Interviewer: The target is Loki profilin-3, from Archaea: MEEQKFHSLVKALNEHEGIEEVFLLNKDGSIIYKSGEFSLTDDEAKSILSAWKEKEPSLSFQNFRFAILKNDDLQLAAKNIGKGKGNIVGSITREGDYLIAHTRDEALILLEWSIFINKVAWS

The starting nanobody, numbered sequentially along its chain, is: ELQLVESGGGLVQAGGSLTVSCAASGRTSGILVMGWSRQAPGKERELVAGIFEDGDAFYADSVKGRFTISRDNAKNTLYLQMNSLKPEDTAMYYCAAIESGSGGGSGNMDFFYWGQGTQVTVSG

Predicted complex (target, then binder):
């Protein structure tokens, strides 16, 4: 995916309030692009993708634990239970990369966010 | 299907203690999180406490230090030990669960399965 395309996807995601961090991973879990300055290490990114692909029950992001409610071949949906740290949602892209966003329960809730990121990833 | 049945509710004096229990039955494999929510008359349902299958627990600020959640995975049973009870803790207490990898449920995404509740009344 070209960097200009990634920025257009981030802009599309921001049509709804509640987008915090957005990042794109390749099939090996390497960080291709990030939406801004935030903490995301290579090991953290690989662990998130591994939790998705290996069907693990939870993931960690920025030291918060998210329960994974969906991690099939196409989509990731995870929620931080009890700490108010929102959601981690993801979709595979047309290019076979992994678009991932950290969201708050503002305009959309977890299920709606997971549908929306999938629509955006395939736009 | 996963079924959740609460027990142990009752009347207790302020400052007292009570343990409520939740038995899970049916399809119990893959339960990632179990927890307790409560609802007092005329108030919104609020999260009280939750626990992951590995014992990692979390609490609402209003009960932190007074309530302890625990889980017996062999018995598929969830416990909430409530100490130093206050009249404000009076509510219907609901057991809840989230299955790992189940996908999103309809409605509130915090918990997908709910019990019928057990009443806790704190007098005095």
């Amino acid at each position: 995916m070209e960097e200009q395309k990634f920025h257009s996807l981030v802009k599309a995601l921001n049509e709804h309030e509640g987008i915090e961090e957005v990042f794109l991973l390749n099939k090996d879990g390497s960080i291709i692009y990030k939406s801004g300055e935030f903490s995301l290490t290579d090991d953290e990114a690989k662990s998130i993708l591994s939790a998705w692909k290996e069907k693990e029950p939870s993931l960690s992001f920025q030291n918060f634990r998210f329960a994974i409610l969906k991690n099939d071949d196409l989509q990731l949906a995870a929620k931080n239970i009890g700490k108010g740290k929102g959601n981690i949602v993801g979709s595979i892209t047309r290019e076979g990369d992994y678009l991932i966003a950290h969201t708050r329960d503002e305009a959309l809730i977890l299920l709606e966010w997971s549908i929306f990121i999938n629509k955006v990833a395939w736009s | 299907e996963l079924q959740l049945v609460e027990s142990g509710g009752g009347l207790v004096q302020a400052g007292g203690s009570l343990t409520v229990s939740c038995a899970a039955s049916g399809r119990t494999s893959g339960i990632l999180v179990m927890g307790w929510s409560r609802q007092a008359p005329g108030k919104e349902r609020e999260l009280v406490a939750g626990i992951f299958e590995d014992g990692d627990a979390f609490y609402a600020d209003s009960v932190k230090g007074r309530f302890t959640i625990s889980r017996d995975n062999a018995k598929n049973t969830l416990y909430l030990q409530m100490n130093s009870l206050k009249p404000e803790d009076t509510a219907m207490y609901y057991c809840a669960a989230i299955e790992s990898g189940s996908g999103g449920g309809s409605g509130n995404m915090d918990f997908f399965y709910w019990g019928q509740g057990t009443q806790v009344t704190v007098s005095g």

Designer: Every structure and every effect on binding here is a computed prediction, not a measurement.

Interviewer: Suppose someone swaps in G101->L in the binder's CDR3. Would that be a predicted upgrade for binding?

Designer: No, a predicted downgrade. G101 forms a backbone-to-backbone hydrogen bond with target I68, in a strand, and with leucine the binder cannot be placed reliably. Such a close approach may need glycine's small size or flexibility.

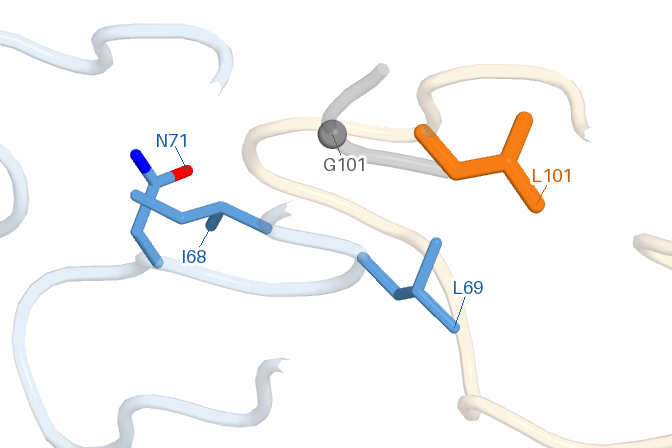
G101->L near target I68, L69 and N71, with the old side chain gray, the new one orange and target residues blue. Each close-up shows one of several predicted models, with close polar atoms joined by dashes; the text counts only contacts that most of the models share.

Interviewer: I need a binder at least as good as the best design so far. Does the mutant with L32->Q, F52->M and F58->I clear that bar?

Designer: No, it is predicted to fall short. In CDR1, L32 rests against target P57 and A67. In CDR2, F52 lies against target R65 and A67, and F58 against target I81, G82 and K83. The mutant has no dependable binding arrangement. Polar glutamine on a greasy patch could hurt, as could losing the aromatic rings, but their effects cannot be separated.

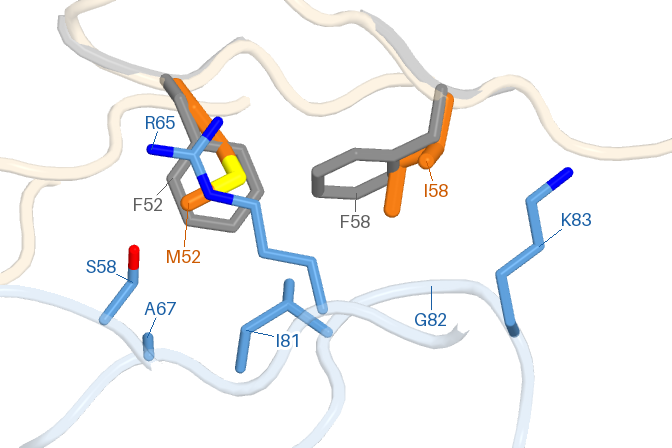
F58->I and F52->M, laid onto the earlier pose, near target S58, R65, A67, I81, G82 and K83.

Interviewer: Do D56->N and D110->S together reduce predicted binding?

Designer: Yes, they reduce it in the model. Binder D56 forms a salt bridge with target R65, and binder D110 with target K79. Both replacements are polar but neutral, and the mutant's placement is uncertain. Lost charge pairing is a plausible cause.

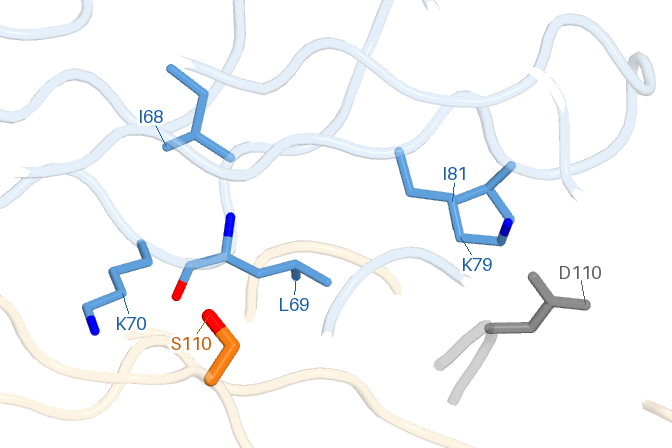
D110->S, laid onto the earlier pose, near target I68, L69, K70, K79 and I81.

Interviewer: Would D54->N be a step backward for this binder?

Designer: Yes, predicted binding worsens. D54, in CDR2, also pairs with target R65, and no convincing complex emerges with asparagine. Since the two side chains are nearly the same size, the negative charge is probably what matters.

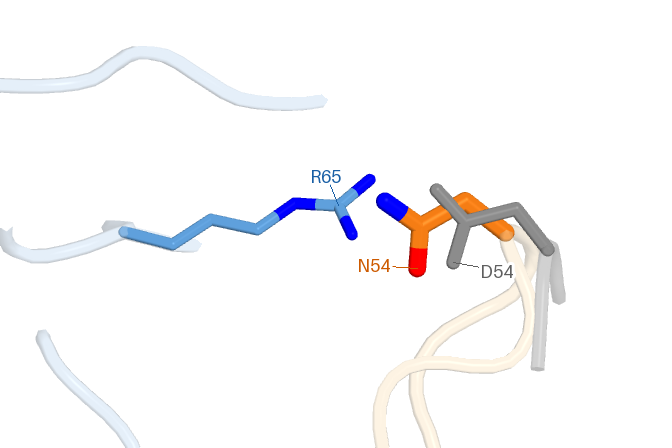
D54->N, laid onto the earlier pose, beside target R65.

Interviewer: Might the mutant with E53->D and D110->E be expected to bind more poorly?

Designer: No, similar binding is expected. Binder E53 only grazes target P57 and R65, and the shorter aspartate makes no lasting contact. Binder E110 still leans on target K79 but lacks the salt bridge, which suggests that this bridge is dispensable. The starting design remains the best so far.

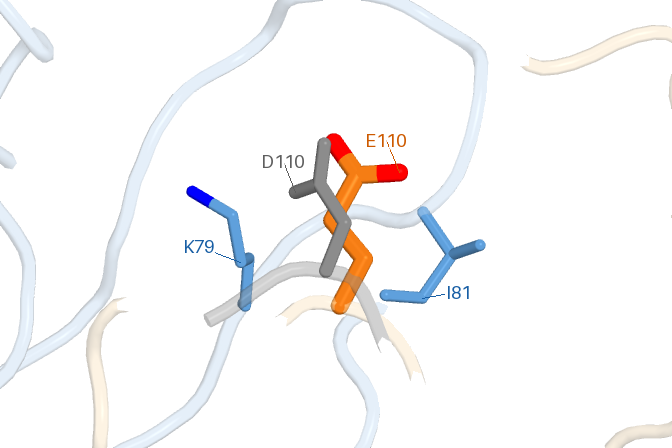
D110->E beside target K79 and I81.

Interviewer: Is the F58->V mutant predicted to be the better binder?

Designer: No, it is predicted to be comparable, so F58 stays. The ring reaches target I81, G82 and K83, whereas valine keeps only I81, and the binder shifts its position. A smaller hydrophobic side chain seems adequate here.

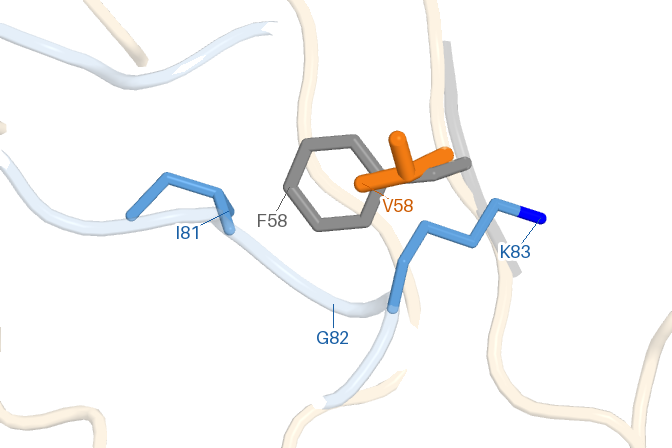
F58->V near target I81, G82 and K83.

Interviewer: Suppose S100->L goes into CDR3. Is that an upgrade?

Designer: No, the prediction is a downgrade. Serine only brushes target P57 and I68, and the leucine mutant has no well-defined place on the target. Those faint contacts do not explain the loss.

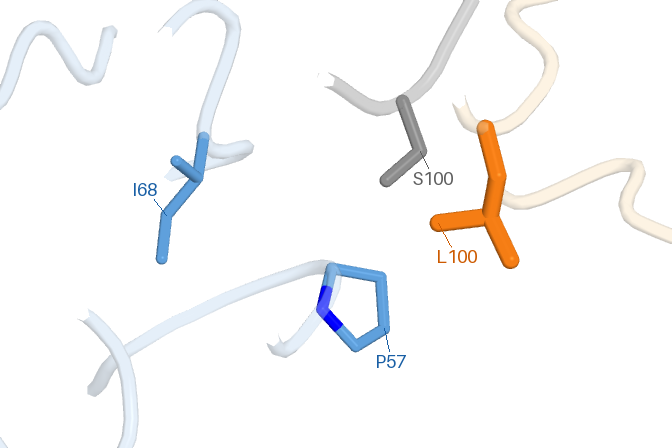
S100->L near target P57 and I68.

Interviewer: Does a mutant carrying F58->I, S100->N and G101->P at least match the best design so far?

Designer: No, its predicted binding falls short. These mutations alter the packing against target I81, G82 and K83, the light touch on P57 and I68, and the backbone bond to I68, and the resulting complex is uncertain. Proline is a suspect, because it restricts the backbone and has no amide hydrogen to donate, but it is not tested alone.

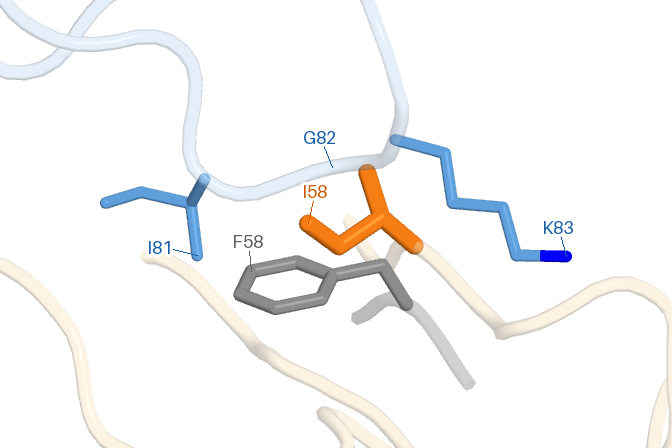
F58->I near target I81, G82 and K83.

Interviewer: Do G101->S and G103->R reduce modelled binding?

Designer: Yes, modelled binding drops. These CDR3 glycines hydrogen-bond through their backbones to target I68 and L69, respectively. With side chains added, the binder finds no clear fit, perhaps because the loop can no longer lie close along the strand.

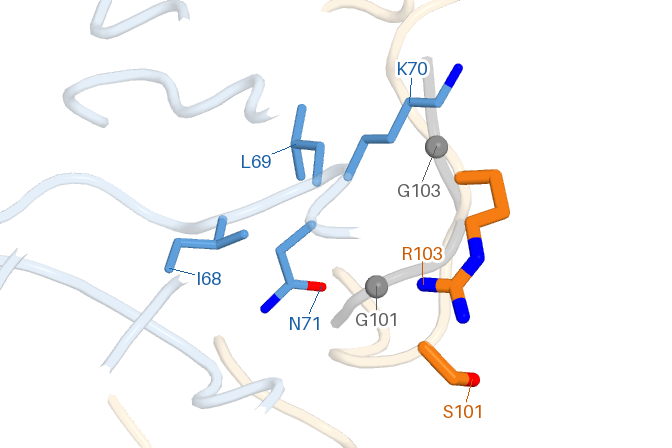
G101->S and G103->R near target I68, L69, K70 and N71.

Interviewer: Would D54->S with D110->G be a step backward?

Designer: Yes, binding is predicted to worsen. The binder loses acids that pair with target R65 and K79, and its position becomes unreliable. Given the result for D54->N, removing that charge might be enough, while glycine's share is unknown.

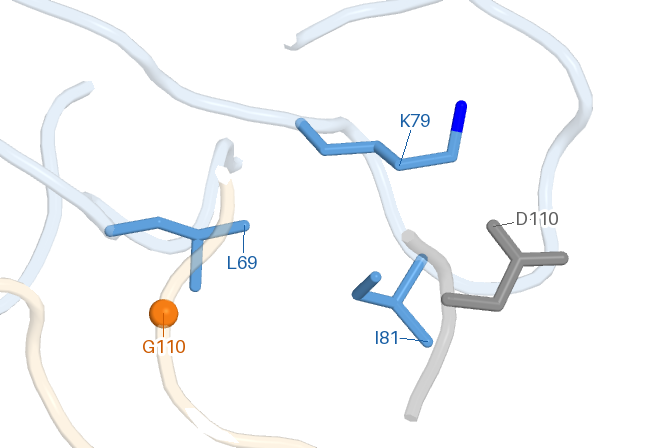
D110->G, laid onto the earlier pose, near target L69, K79 and I81.

Interviewer: Might the F52->Y mutant be expected to bind more poorly?

Designer: No, it is expected to bind better, and it becomes the best design so far. Tyrosine sits against target R65 and A67 just as phenylalanine does. Its hydroxyl may suit the polar surroundings of the arginine, but no new contact accounts for the gain.

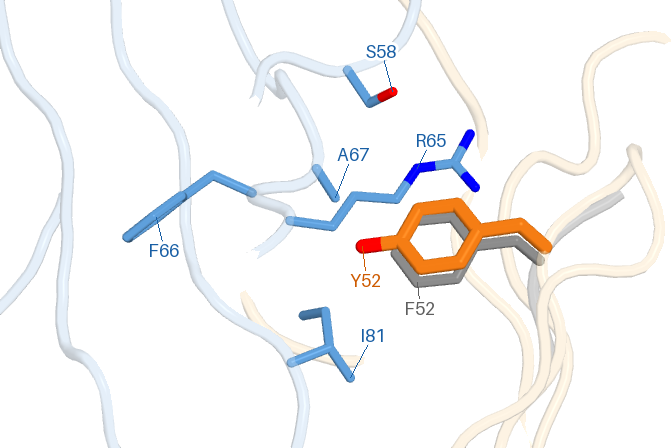
F52->Y near target S58, R65, F66, A67 and I81.

Interviewer: From that design, is the mutant with Y52->F, D56->P and G103->K predicted to be the better binder?

Designer: No, it is predicted to be far worse, with no trustworthy placement. It undoes the tyrosine against target R65 and A67, removes a salt bridge to R65, and puts a long, charged side chain on a CDR3 glycine. Proline may also distort CDR2, so several causes could add up.

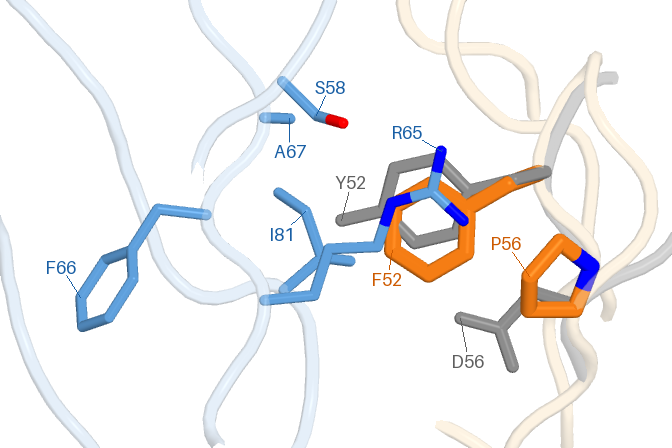
Y52->F and D56->P, laid onto the earlier pose, near target S58, R65, F66, A67 and I81.

Interviewer: Suppose someone swaps in L32->I and F112->D. Would that be an upgrade?

Designer: Yes, a predicted upgrade, and both mutations are carried forward. Binder I32 keeps the contact with target A67 but gives up P57. F112, in CDR3, touches target L69 in the starting design, but it has no stable contact in the Y52 design, and neither does aspartate. Elsewhere, binder G101 gains a backbone hydrogen bond with target L69. CDR3 may be settling better against the strand, though neither mutation can take the credit alone.

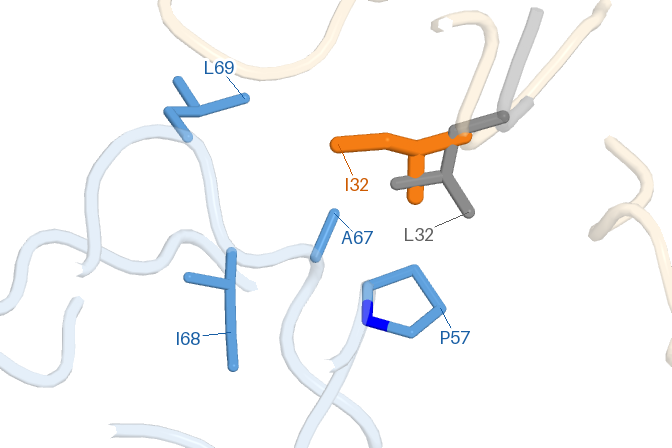
L32->I near target P57, A67, I68 and L69.

Interviewer: I need something at least as good as that. Does I98->K with F111->Y clear the bar?

Designer: No, it is predicted to fall far short. In CDR3, I98 nestles against target L69 and F111 against target I81, and the mutant yields no credible complex. These hydrophobic contacts probably take poorly to a charge, an added hydroxyl, or both.

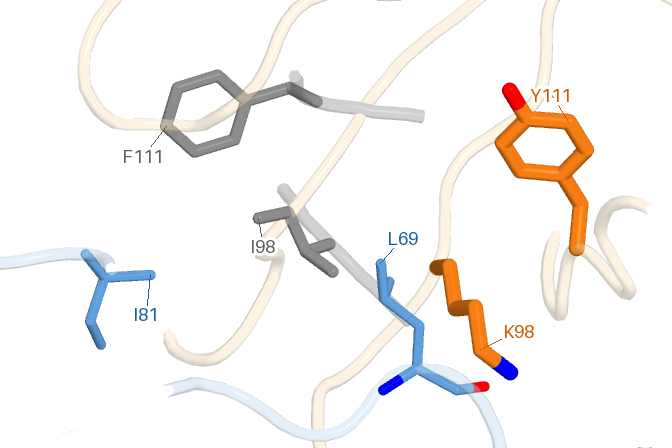
I98->K and F111->Y near target L69 and I81.

Interviewer: Do I32->L, E99->M and S100->F together reduce predicted binding?

Designer: No, predicted binding increases, making this the best design so far. Binder L32 reaches target P57, A67 and L69, where isoleucine meets only A67. Binder M99, like the glutamate, just skims target L69. Binder S100 lightly touches target I68 and L69, whereas F100 presses against L69 and K70. Fuller burial of L69 could explain the gain, though the mutations come as a set. The earlier loss with S100->L, in a different background, evidently does not rule out every large side chain there.

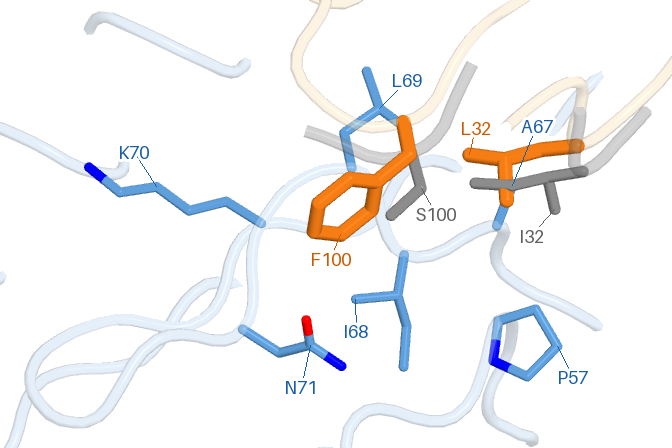
I32->L and S100->F near target P57, A67, I68, L69, K70 and N71.

Interviewer: Would D56->I be a step backward from there?

Designer: Yes, predicted binding worsens greatly. The salt bridge with target R65 gives way to a glancing contact. Binder Y52 gains a hydrogen bond to the backbone of R65, but that apparently cannot make up for putting a hydrophobic side chain in place of the arginine's charged partner.

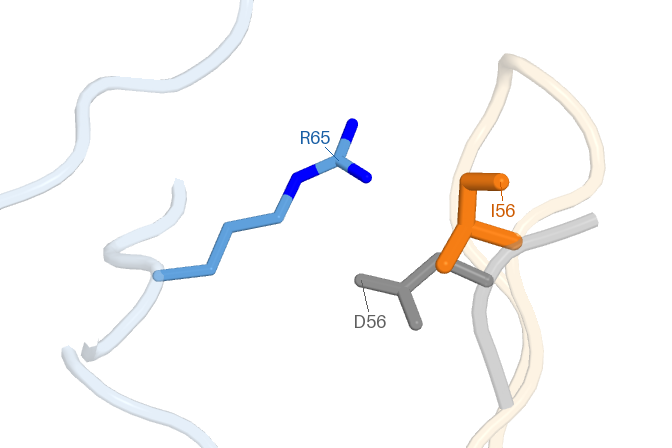
D56->I beside target R65.

Interviewer: Might the L32->V mutant be expected to bind more poorly?

Designer: Yes, poorer binding is expected. Valine keeps target P57 and A67 but loses L69, while binder F100 picks up target I68 and N71. Leucine's longer reach seems useful in this design. Isoleucine also misses L69, but it arrives alongside another mutation, in a background where leucine lacks that contact too.

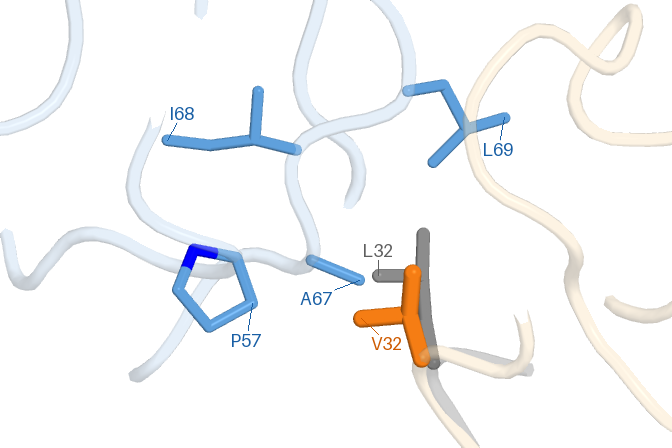
L32->V near target P57, A67, I68 and L69.

Interviewer: Is the mutant with Y52->D and S102->Y predicted to be the better binder?

Designer: No, it is predicted to be much worse, and where it would sit is unclear. Binder Y52 lies against target R65 and A67, while binder S102 by now makes only faint contact with target L69. Aspartate might attract the arginine, but it cannot supply the ring's packing, and tyrosine might crowd CDR3. Either could be responsible.

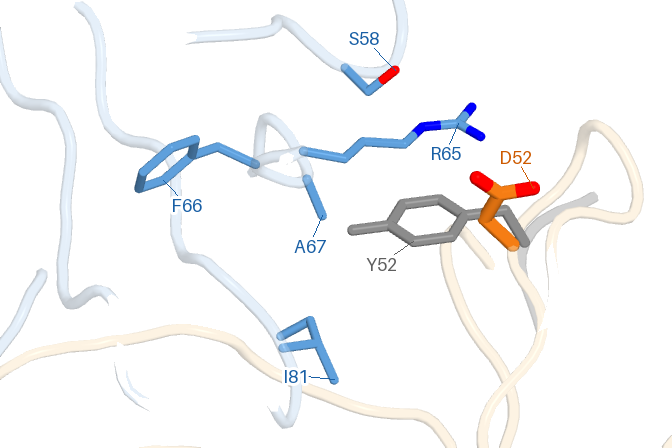
Y52->D, laid onto the earlier pose, near target S58, R65, F66, A67 and I81.

Interviewer: Which design ranks best overall?

Designer: The one carrying F52->Y, E99->M, S100->F and F112->D, with leucine back at position 32. It is predicted to bind far better than the start, and its interface is modelled with confidence. Its sequence is: ELQLVESGGGLVQAGGSLTVSCAASGRTSGILVMGWSRQAPGKERELVAGIYEDGDAFYADSVKGRFTISRDNAKNTLYLQMNSLKPEDTAMYYCAAIMFGSGGGSGNMDFDYWGQGTQVTVSG

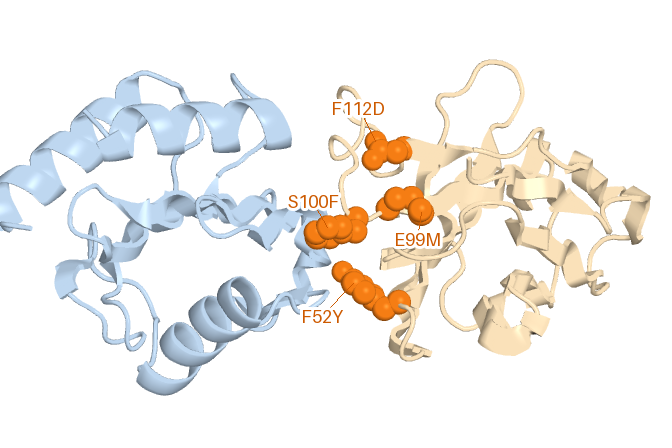
The whole final complex, with the target pale blue, the binder pale orange and side chains that differ from the start as orange spheres.

Interviewer: What does this target want from a binder?

Designer: Around target R65, the predictions favor aspartates at binder positions 54 and 56 and an aromatic ring at 52, preferably tyrosine. Over target A67, L69 and I81, they favor hydrophobic cover from binder L32, I98, F100 and F111, although only position 32 among these has its preferred residue supported by a single mutation. They also favor glycine at binder 101, whose backbone bonds to the target strand, and possibly at 103.

Binder position 58 accepts valine, and 53 and 110 tolerate a joint exchange of acids. The changes to avoid, on these predictions, are neutralizing the partners of target R65, shortening binder L32 to valine, making the hydrophobic contacts polar, and putting bulk or proline in place of those CDR3 glycines.